Mutating a minibinder against holo-[acyl-carrier-protein] synthase

The target is holo-[acyl-carrier-protein] synthase from Alphaproteobacteria.

Target sequence: MNIIGTGIDIVDVKRIATILKKKNNFKKRIFSIHEIKQSKNKKKNYHFFAKRFAAKEAFSKALGVGISEGLNFNEIEVFNSSKGKPSIKIRGKSINVVKKVTKKKRIKIFLSLTDESKYAIAMVIIAML

Starting binder: DLARFMREVLEYLSELVGKMSEEQVKKMAEVFNKIFEQFKEAGVPPEEVEEMRKMVEKILRRR

Co-folded model of the target and the binder:
């Protein structure tokens, strides 16, 4: 198992809240349909989105590519596994970006995320199997 | 919540450290230094940052 890369991101929740209050396409461009559905059941909606935004940024940093290389944030989906732990699934055209960087090898994605009163924090480690 | 975050990070690091080259260990240490600077900027008390730094250093040394 070789480490491809690591990434961390810290996001100001207030900044995310401000952007999400605007009538624009930001929410749909950054979050998957499933993530948006999940947010409807959360009392701290902005913390939920801030954590997912931080996770996508951390994944992009760990992979070493971003939106300019074709990585779409709404295709980097944060979901809860069977044990309730957050994990990342790649969807859509972004699968091809990941396969290109990893040379189609199998990968394991380690994700840890949390929030404090003002900030959301995510760390991603990508390993090649 | 920050304590739980760090516990998970340290668990991942402990699983991986035995598989890391010396170059990868050095790069990981640099990543954590940047993380700790961001924690200080976010207002995490310096004594908590230093405690976290010691935990990471201990694990990276265990190769």
């Amino acid at each position: 198992m070789n480490i491809i890369g690591t990434g961390i991101d810290i996001v100001d929740v207030k900044r995310i809240a401000t952007i999400l209050k605007k009538k624009n396409n930001f929410k749909k461009r950054i979050f998957s349909i499933h993530e948006i559905k999940q947010s409807k059941n959360k009392k701290k909606n902005y913390h939920f989105f801030a954590k997912r935004f931080a996770a996508k940024e951390a994944f992009s940093k760990a992979l070493g590519v971003g939106i300019s290389e074709g990585l779409n944030f709404n295709e980097i989906e944060v979901f809860n596994s069977s044990k309730g732990k957050p994990s990342i699934k790649i969807r859509g055209k972004s699968i091809n970006v990941v396969k290109k960087v990893t040379k189609k090898k199998r990968i394991k994605i380690f994700l840890s995320l949390t929030d404090e009163s003002k900030y959301a924090i995510a760390m991603v480690i990508i390993a090649m199997l | 919540d920050l304590a739980r975050f760090m516990r998970e990070v340290l668990e991942y690091l402990s699983e991986l450290v035995g598989k890391m080259s010396e170059e990868q260990v050095k790069k990981m240490a640099e990543v954590f230094n940047k993380i700790f600077e961001q924690f200080k900027e976010a207002g995490v008390p310096p004594e908590e940052v230093e405690e976290m730094r010691k935990m990471v250093e201990k694990i990276l040394r265990r190769r």

Every structure and binding outcome here is computed, and none has been checked by experiment.

The first candidate carries R4A, in the binder's first helix. The starting design cannot be placed reliably on the target, so R4 has no contacts to assign. In the mutant, predicted binding is preserved. A4 makes no consistent contact, and the starting design remains the reference, the design against which a candidate is compared.

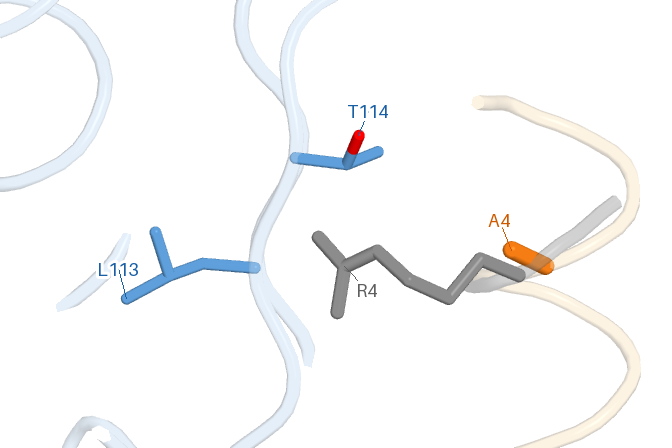
R4A near target L113 and T114, with the old side chain in gray, the new one in orange and target residues in blue. Only one of the repeated predictions is pictured each time, with dashes for its possible hydrogen bonds; some don't hold up in repeat predictions, and the text doesn't count them.

Q38L puts a hydrophobic side chain in the second helix, in place of a glutamine whose partners are likewise unknown. Honestly, the mutant looks like a wash in the prediction. The binder still has no dependable position on the target, and Q38 stays.

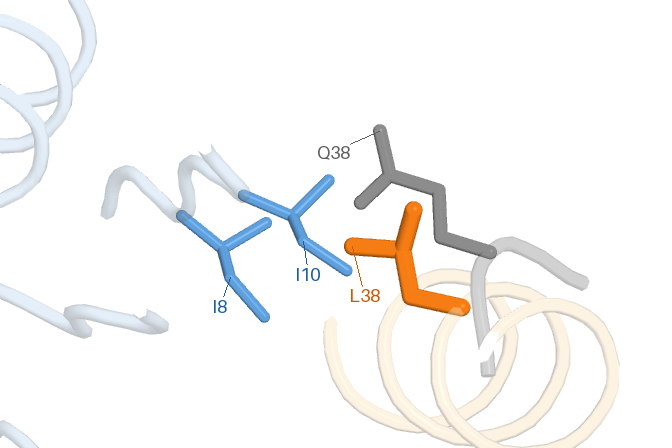
Q38L with target I8 and I10.

D1S+V44L changes the N-terminus and a loop residue, neither with known contacts. Once these mutations are made, the modelled interaction is strengthened, and this becomes the reference. The backbone of S1 hydrogen-bonds to target T114, while L44 has no consistent partner. Removing an acid near target D115 and E116 may ease repulsion, but neither mutation is tested alone.

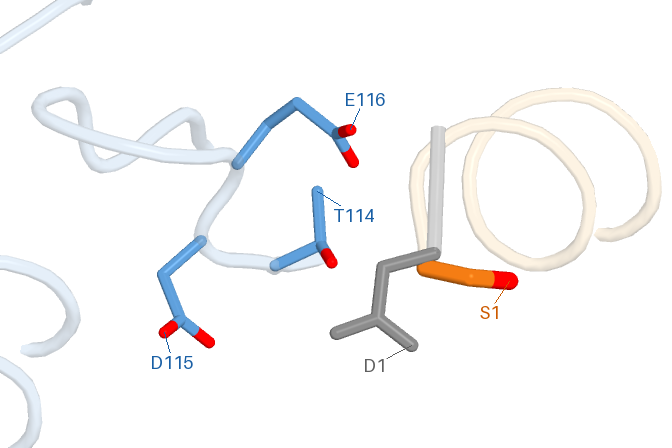
D1S beside target T114, D115 and E116.

V31A trims a second-helix valine that only grazes target T6. When it is introduced, predicted binding improves, and the mutation is kept. A31 also just brushes T6, but binder Q24 now hydrogen-bonds to the backbone of target I3, and binder F32 packs against target I8. The smaller side chain may let the helix settle closer.

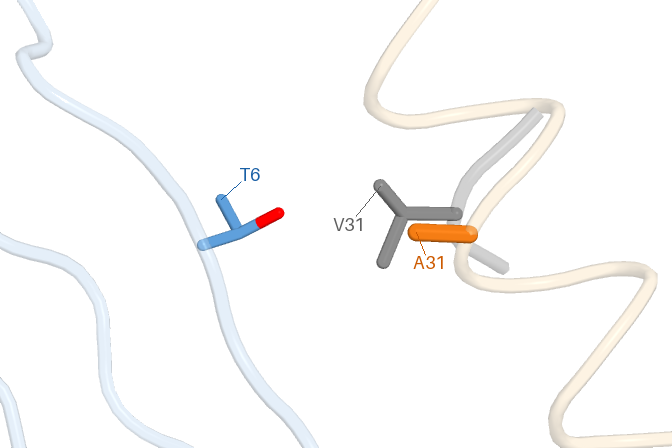
V31A next to target T6.

Y12F removes the hydroxyl from a first-helix tyrosine that lies against target F110, L111 and M123 and hydrogen-bonds to the L111 backbone. The variant's predicted affinity comes out behind the reference. F12 touches target F110 and I125 with no hydrogen bond, and binder E8, L16 and K19 lose packing too. The hydroxyl probably pins the ring to the target strand and steadies the helix around it.

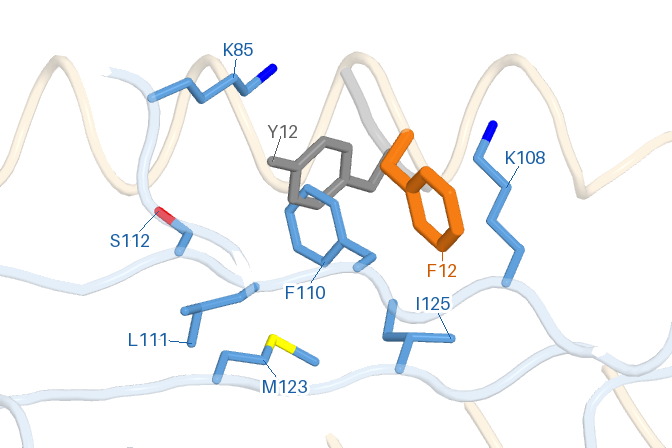
Y12F among target residues including F110, L111, M123 and I125.

F5L+E15I alters the first helix. F5 covers target S112, L113, T114, I121, A122 and M123, while E15 forms a salt bridge with target K108 and rests on F110. The prediction is a worse binder. L5 no longer reaches A122 or M123, and I15 has no lasting contact. Binder L16, M28 and F39 gain packing, but the recent Q24 and F32 contacts go. Either the lost ring or the lost charge could be responsible.

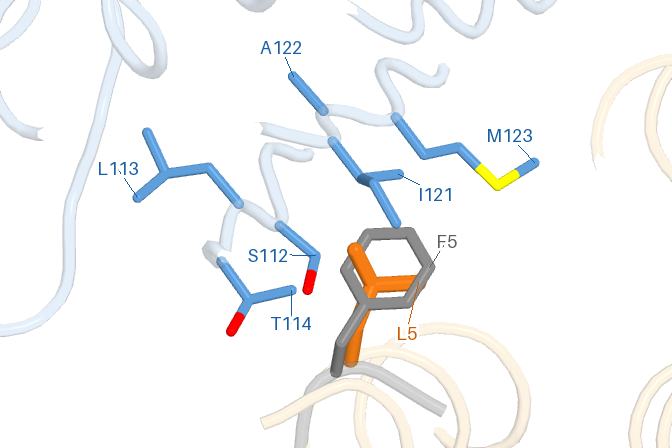
F5L over target S112 to T114 and I121 to M123.

E15D+Q38N shortens both the glutamate paired with target K108 and the glutamine that now leans on target I10. In this mutant, predicted binding is diminished. N38 still touches I10, but D15 holds neither K108 nor F110, and binder E8 and Y12 lose some packing. Aspartate may have the charge without the reach, though its effect is not separated from that of Q38N.

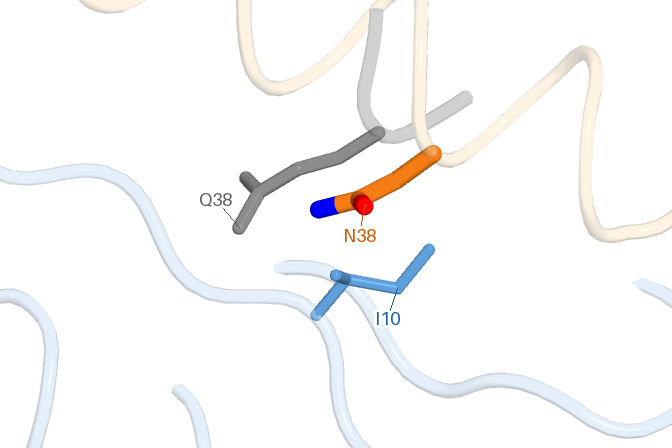
Q38N beside target I10.

In E8Q+Q38R, the old binder E8 packs against and hydrogen-bonds to target S112, and Q38 touches target I10. Honestly, the modelled mutant looks like an improvement, and it becomes the reference. Q8 keeps both interactions with S112, so these need no negative charge. R38 sits near target K61, a like charge that should be unfavorable. The contacts do not explain the gain.

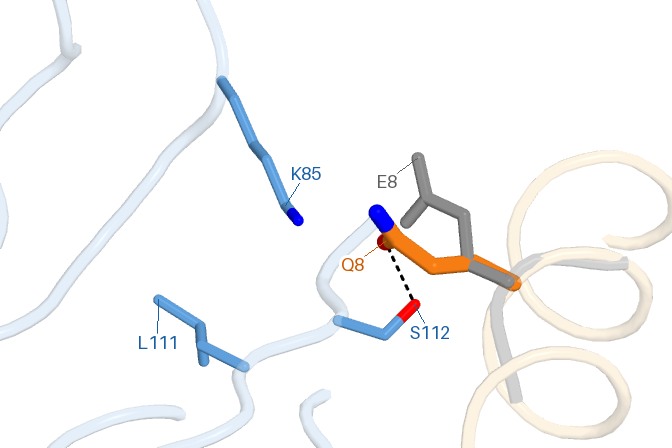
E8Q with target K85, L111 and S112.

F5H puts a smaller, polar ring in place of the phenylalanine spread across target S112 to T114 and I121 to M123. Once it is made, the predicted interaction is severely undermined. The binder docks differently, with H5 against target I3 and I4 and hydrogen-bonded to I3 and T6. Histidine probably offers too little hydrophobic surface to hold the original patch.

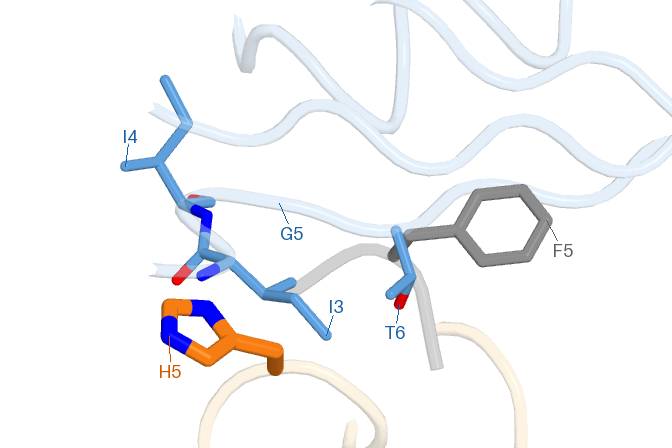
F5H with target I3, I4, G5 and T6, the two designs superposed.

L13R replaces a first-helix leucine that makes only glancing contact with target I125. When it is introduced, predicted binding is greatly weakened. The binder shifts to another pose, where R13 has no regular partner. So small a lost contact hardly explains this; the leucine may instead support the binder's own helical packing, which a charge would disturb.

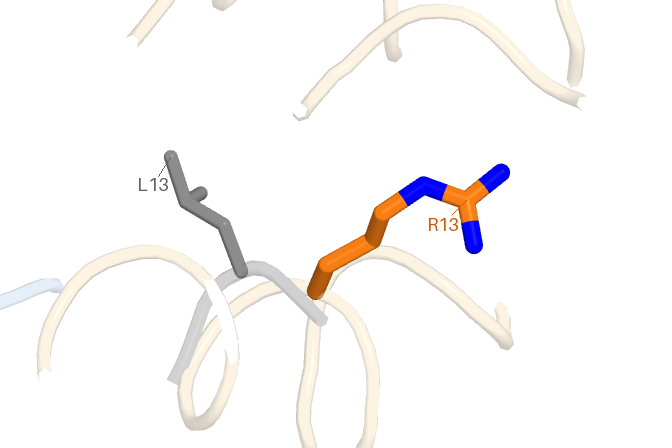
L13R in the superposed designs, with no target residue close enough to draw.

M6I+Q24D pairs a first-helix methionine that has no persistent target contact with the glutamine that packs on target I3 and hydrogen-bonds to its backbone. The variant's computed affinity comes out ahead, and both mutations carry forward. D24 keeps those interactions, and binder I6 stays off the target. The E15 contacts with target K108 and F110, which had lapsed, return, and A31 packs on target T6, while Q8 loses its hydrogen bond and M28 leaves T6. The benefit may be indirect and cannot be assigned to either mutation.

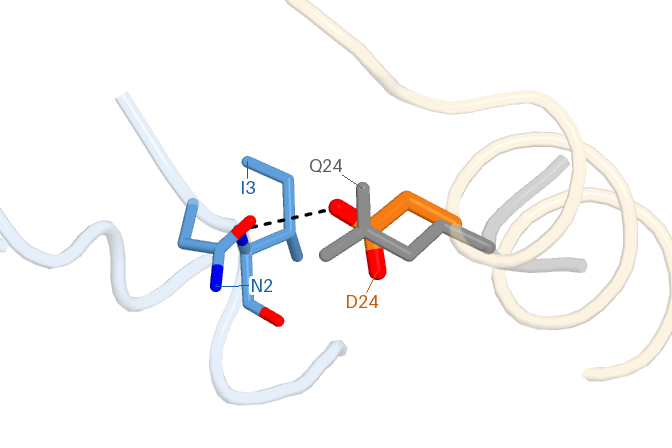
Q24D beside target N2 and I3.

Y12R replaces the tyrosine that now packs against target K85, F110, L111 and M123, hydrogen-bonding to K85 and the L111 backbone. The prediction is a far worse binder, with no reliable placement at all. Arginine can donate hydrogen bonds, but it lacks the aromatic ring and would bring positive charge toward K85. Taken with Y12F, this suggests that both ring and hydroxyl matter.

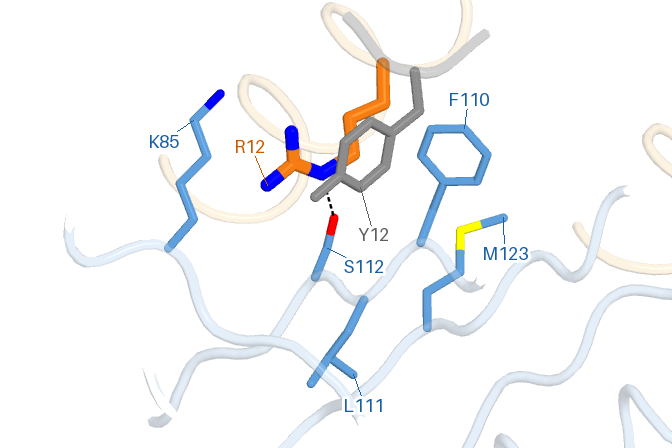
Y12R with target K85, F110, L111, S112 and M123.

F5W enlarges the ring lying on target S112 to T114 and I121 to M123. In the mutant, predicted binding is enhanced, and it becomes the reference. W5 packs on S112, L113, T114 and I121 and hydrogen-bonds to both the backbone and side chain of S112. Binder Q8 regains its hydrogen bond, and D24 and M28 touch target T6, though Y12 loses some packing and the E15 salt bridge opens. Indole likely suits this patch by combining a broad hydrophobic face with a hydrogen-bond donor.

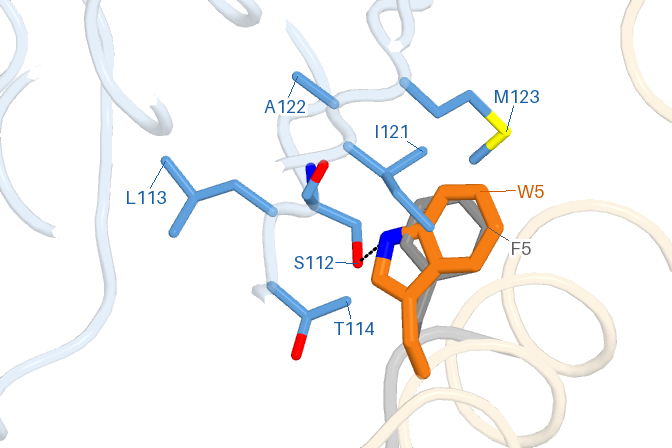
F5W over target S112 to T114 and I121 to M123.

W5F+R38D restores the phenylalanine at that patch and reverses the charge of an arginine now resting on target I10 and Y119. Honestly, the prediction looks like a big step backward, and the binder has no trustworthy pose. Because F5 docked well enough earlier, suspicion falls on D38, despite the positive target K61 nearby. Aspartate may be too short and polar to cover I10, but it is not tested alone.

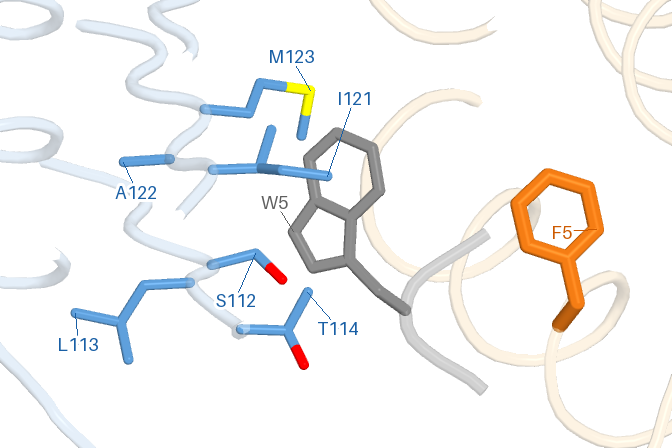
W5F with target S112 to T114 and I121 to M123, the two designs superposed.

W5Y+V9F changes the tryptophan bonded to target S112 and, a helical turn away, a valine that packs on target M123. Once both are made, the modelled interaction is badly undermined. In the altered pose, Y5 only skims target T6, and F9 lies on target I8 and I10. Crowding at position 9, loss of the indole, or both could have displaced the helix.

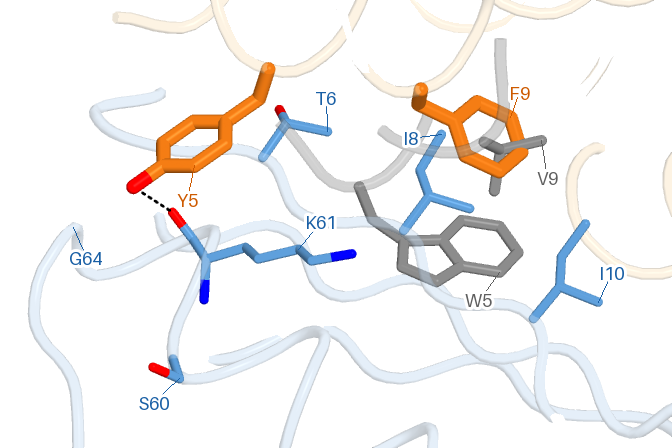
W5Y+V9F with target residues including T6, I8, I10 and K61, the two designs superposed.

V9I adds just a methylene to that same valine against target M123. When it is introduced, predicted binding is sharply weakened, and no convincing pose remains. The space here seems to be tightly limited, which would also fit the result with phenylalanine.

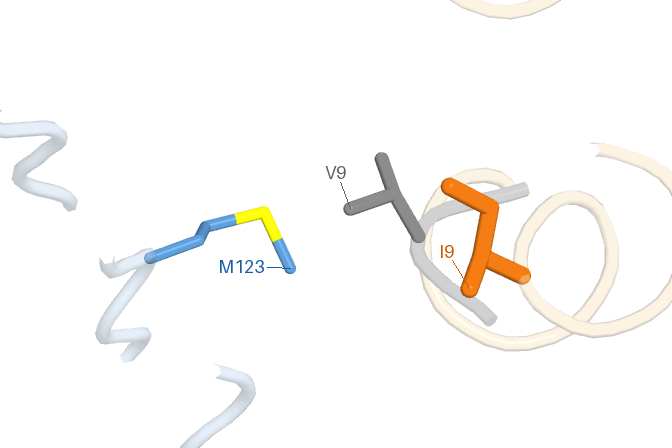
V9I beside target M123, the two designs superposed.

I35A cuts back a second-helix isoleucine that packs against target I10 and I121. The variant's predicted affinity comes out ahead, and it is the new reference. A35 touches target I8, binder W5 extends to I8 and M123, and Y12 recovers target L111. W5 gives up its bond to the S112 side chain, and binder L2 and D24 lose some packing. Removing bulk plausibly lets the tryptophan settle more fully onto the strands.

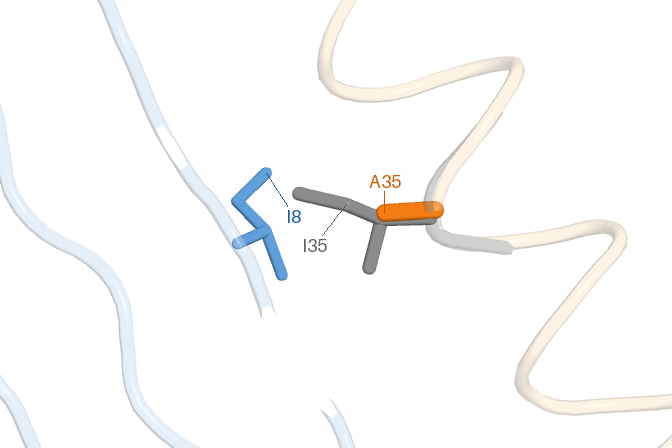
I35A next to target I8, the two designs superposed.

V9A+L16P changes the valine on target M123 and a first-helix leucine that covers target M1, F110 and I125. The prediction is a much worse binder. A9 scarcely reaches S112 and M123, and P16 retains only M1. Binder L2 gains packing, but the backbone bonds from S1 and L2 to target T114 and E116 disappear. Proline probably disrupts the helix and alanine may leave a gap, though their shares are unknown.

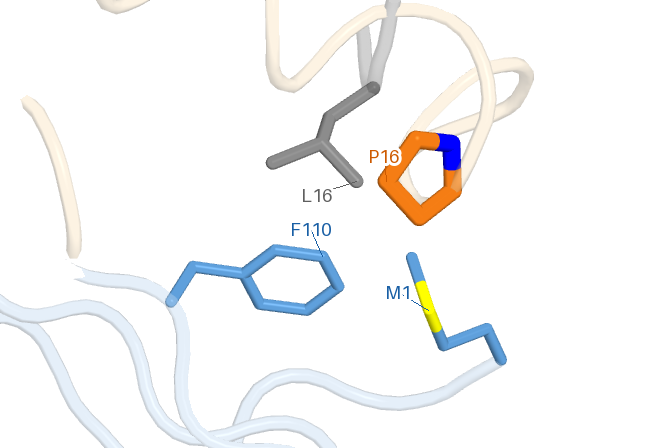
L16P with target M1 and F110, the two designs superposed.

M55K sits in the third helix, where the methionine has no sustained contact with the target. In the mutant, predicted binding is preserved. K55 makes no contact either, as expected away from the interface, and the reference keeps M55.

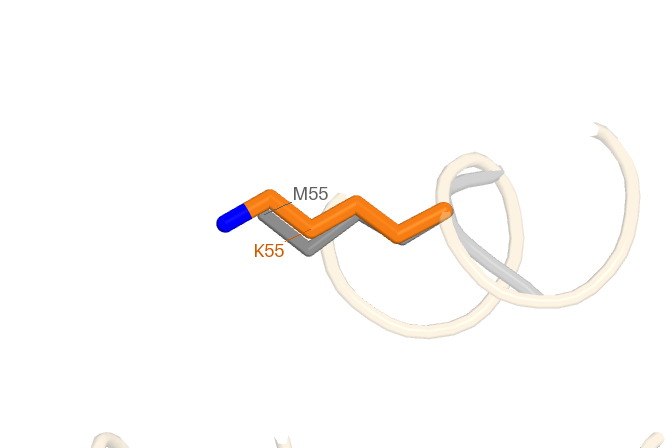
M55K, with no target residue close enough to draw.

The best design is therefore the I35A candidate, which relative to the start carries D1S+F5W+M6I+E8Q+Q24D+V31A+I35A+Q38R+V44L. Its interface is modelled with confidence, and its predicted binding is far better than that of the starting design.

Final binder: SLARWIRQVLEYLSELVGKMSEEDVKKMAEAFNKAFERFKEAGLPPEEVEEMRKMVEKILRRR

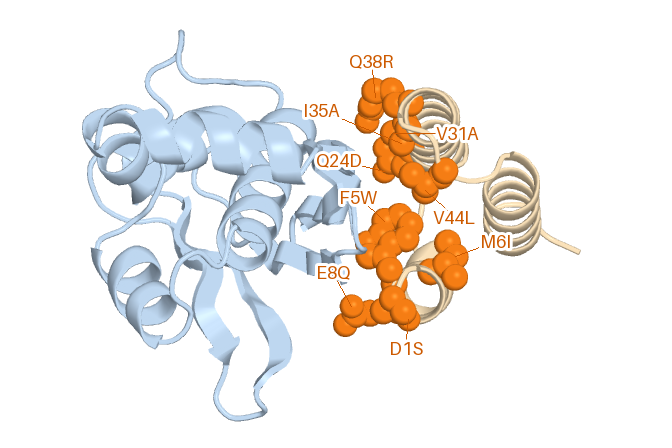
The final complex, with the target in pale blue, the binder in pale orange and side chains that differ from the start as orange spheres.

The predictions favor a binder that lays its first two helices across the target's largely hydrophobic strands and hydrogen-bonds to their backbone. On the first helix, they favor tryptophan at position 5, over target I8, S112 to T114, I121 and M123; valine at 9, against M123; and tyrosine at 12, lying on F110 and bonded to the L111 backbone. Around these, binder Q8 bonds to target S112, E15 has the length and charge to pair with K108, and L16 covers M1, F110 and I125. The binder's N-terminal backbone adds bonds to target T114 and E116.

On the second helix, the predictions favor alanines at 31 and 35, facing target T6 and I8. Hydrophobic binder residues M28, F32 and F39, together with L44 in the following loop, cover the stretch from target I3 to I10 and the neighboring strands. Binder D24 and R38 bond to the backbones of target I3 and I8, although each arrived alongside another mutation.

The predictions argue against histidine at binder position 5, anything larger than valine at 9, loss of the tyrosine's ring or hydroxyl at 12, and arginine at 13. With less certainty, since they were tried only in pairs, they also disfavor replacing E15, proline at 16 and aspartate at 38.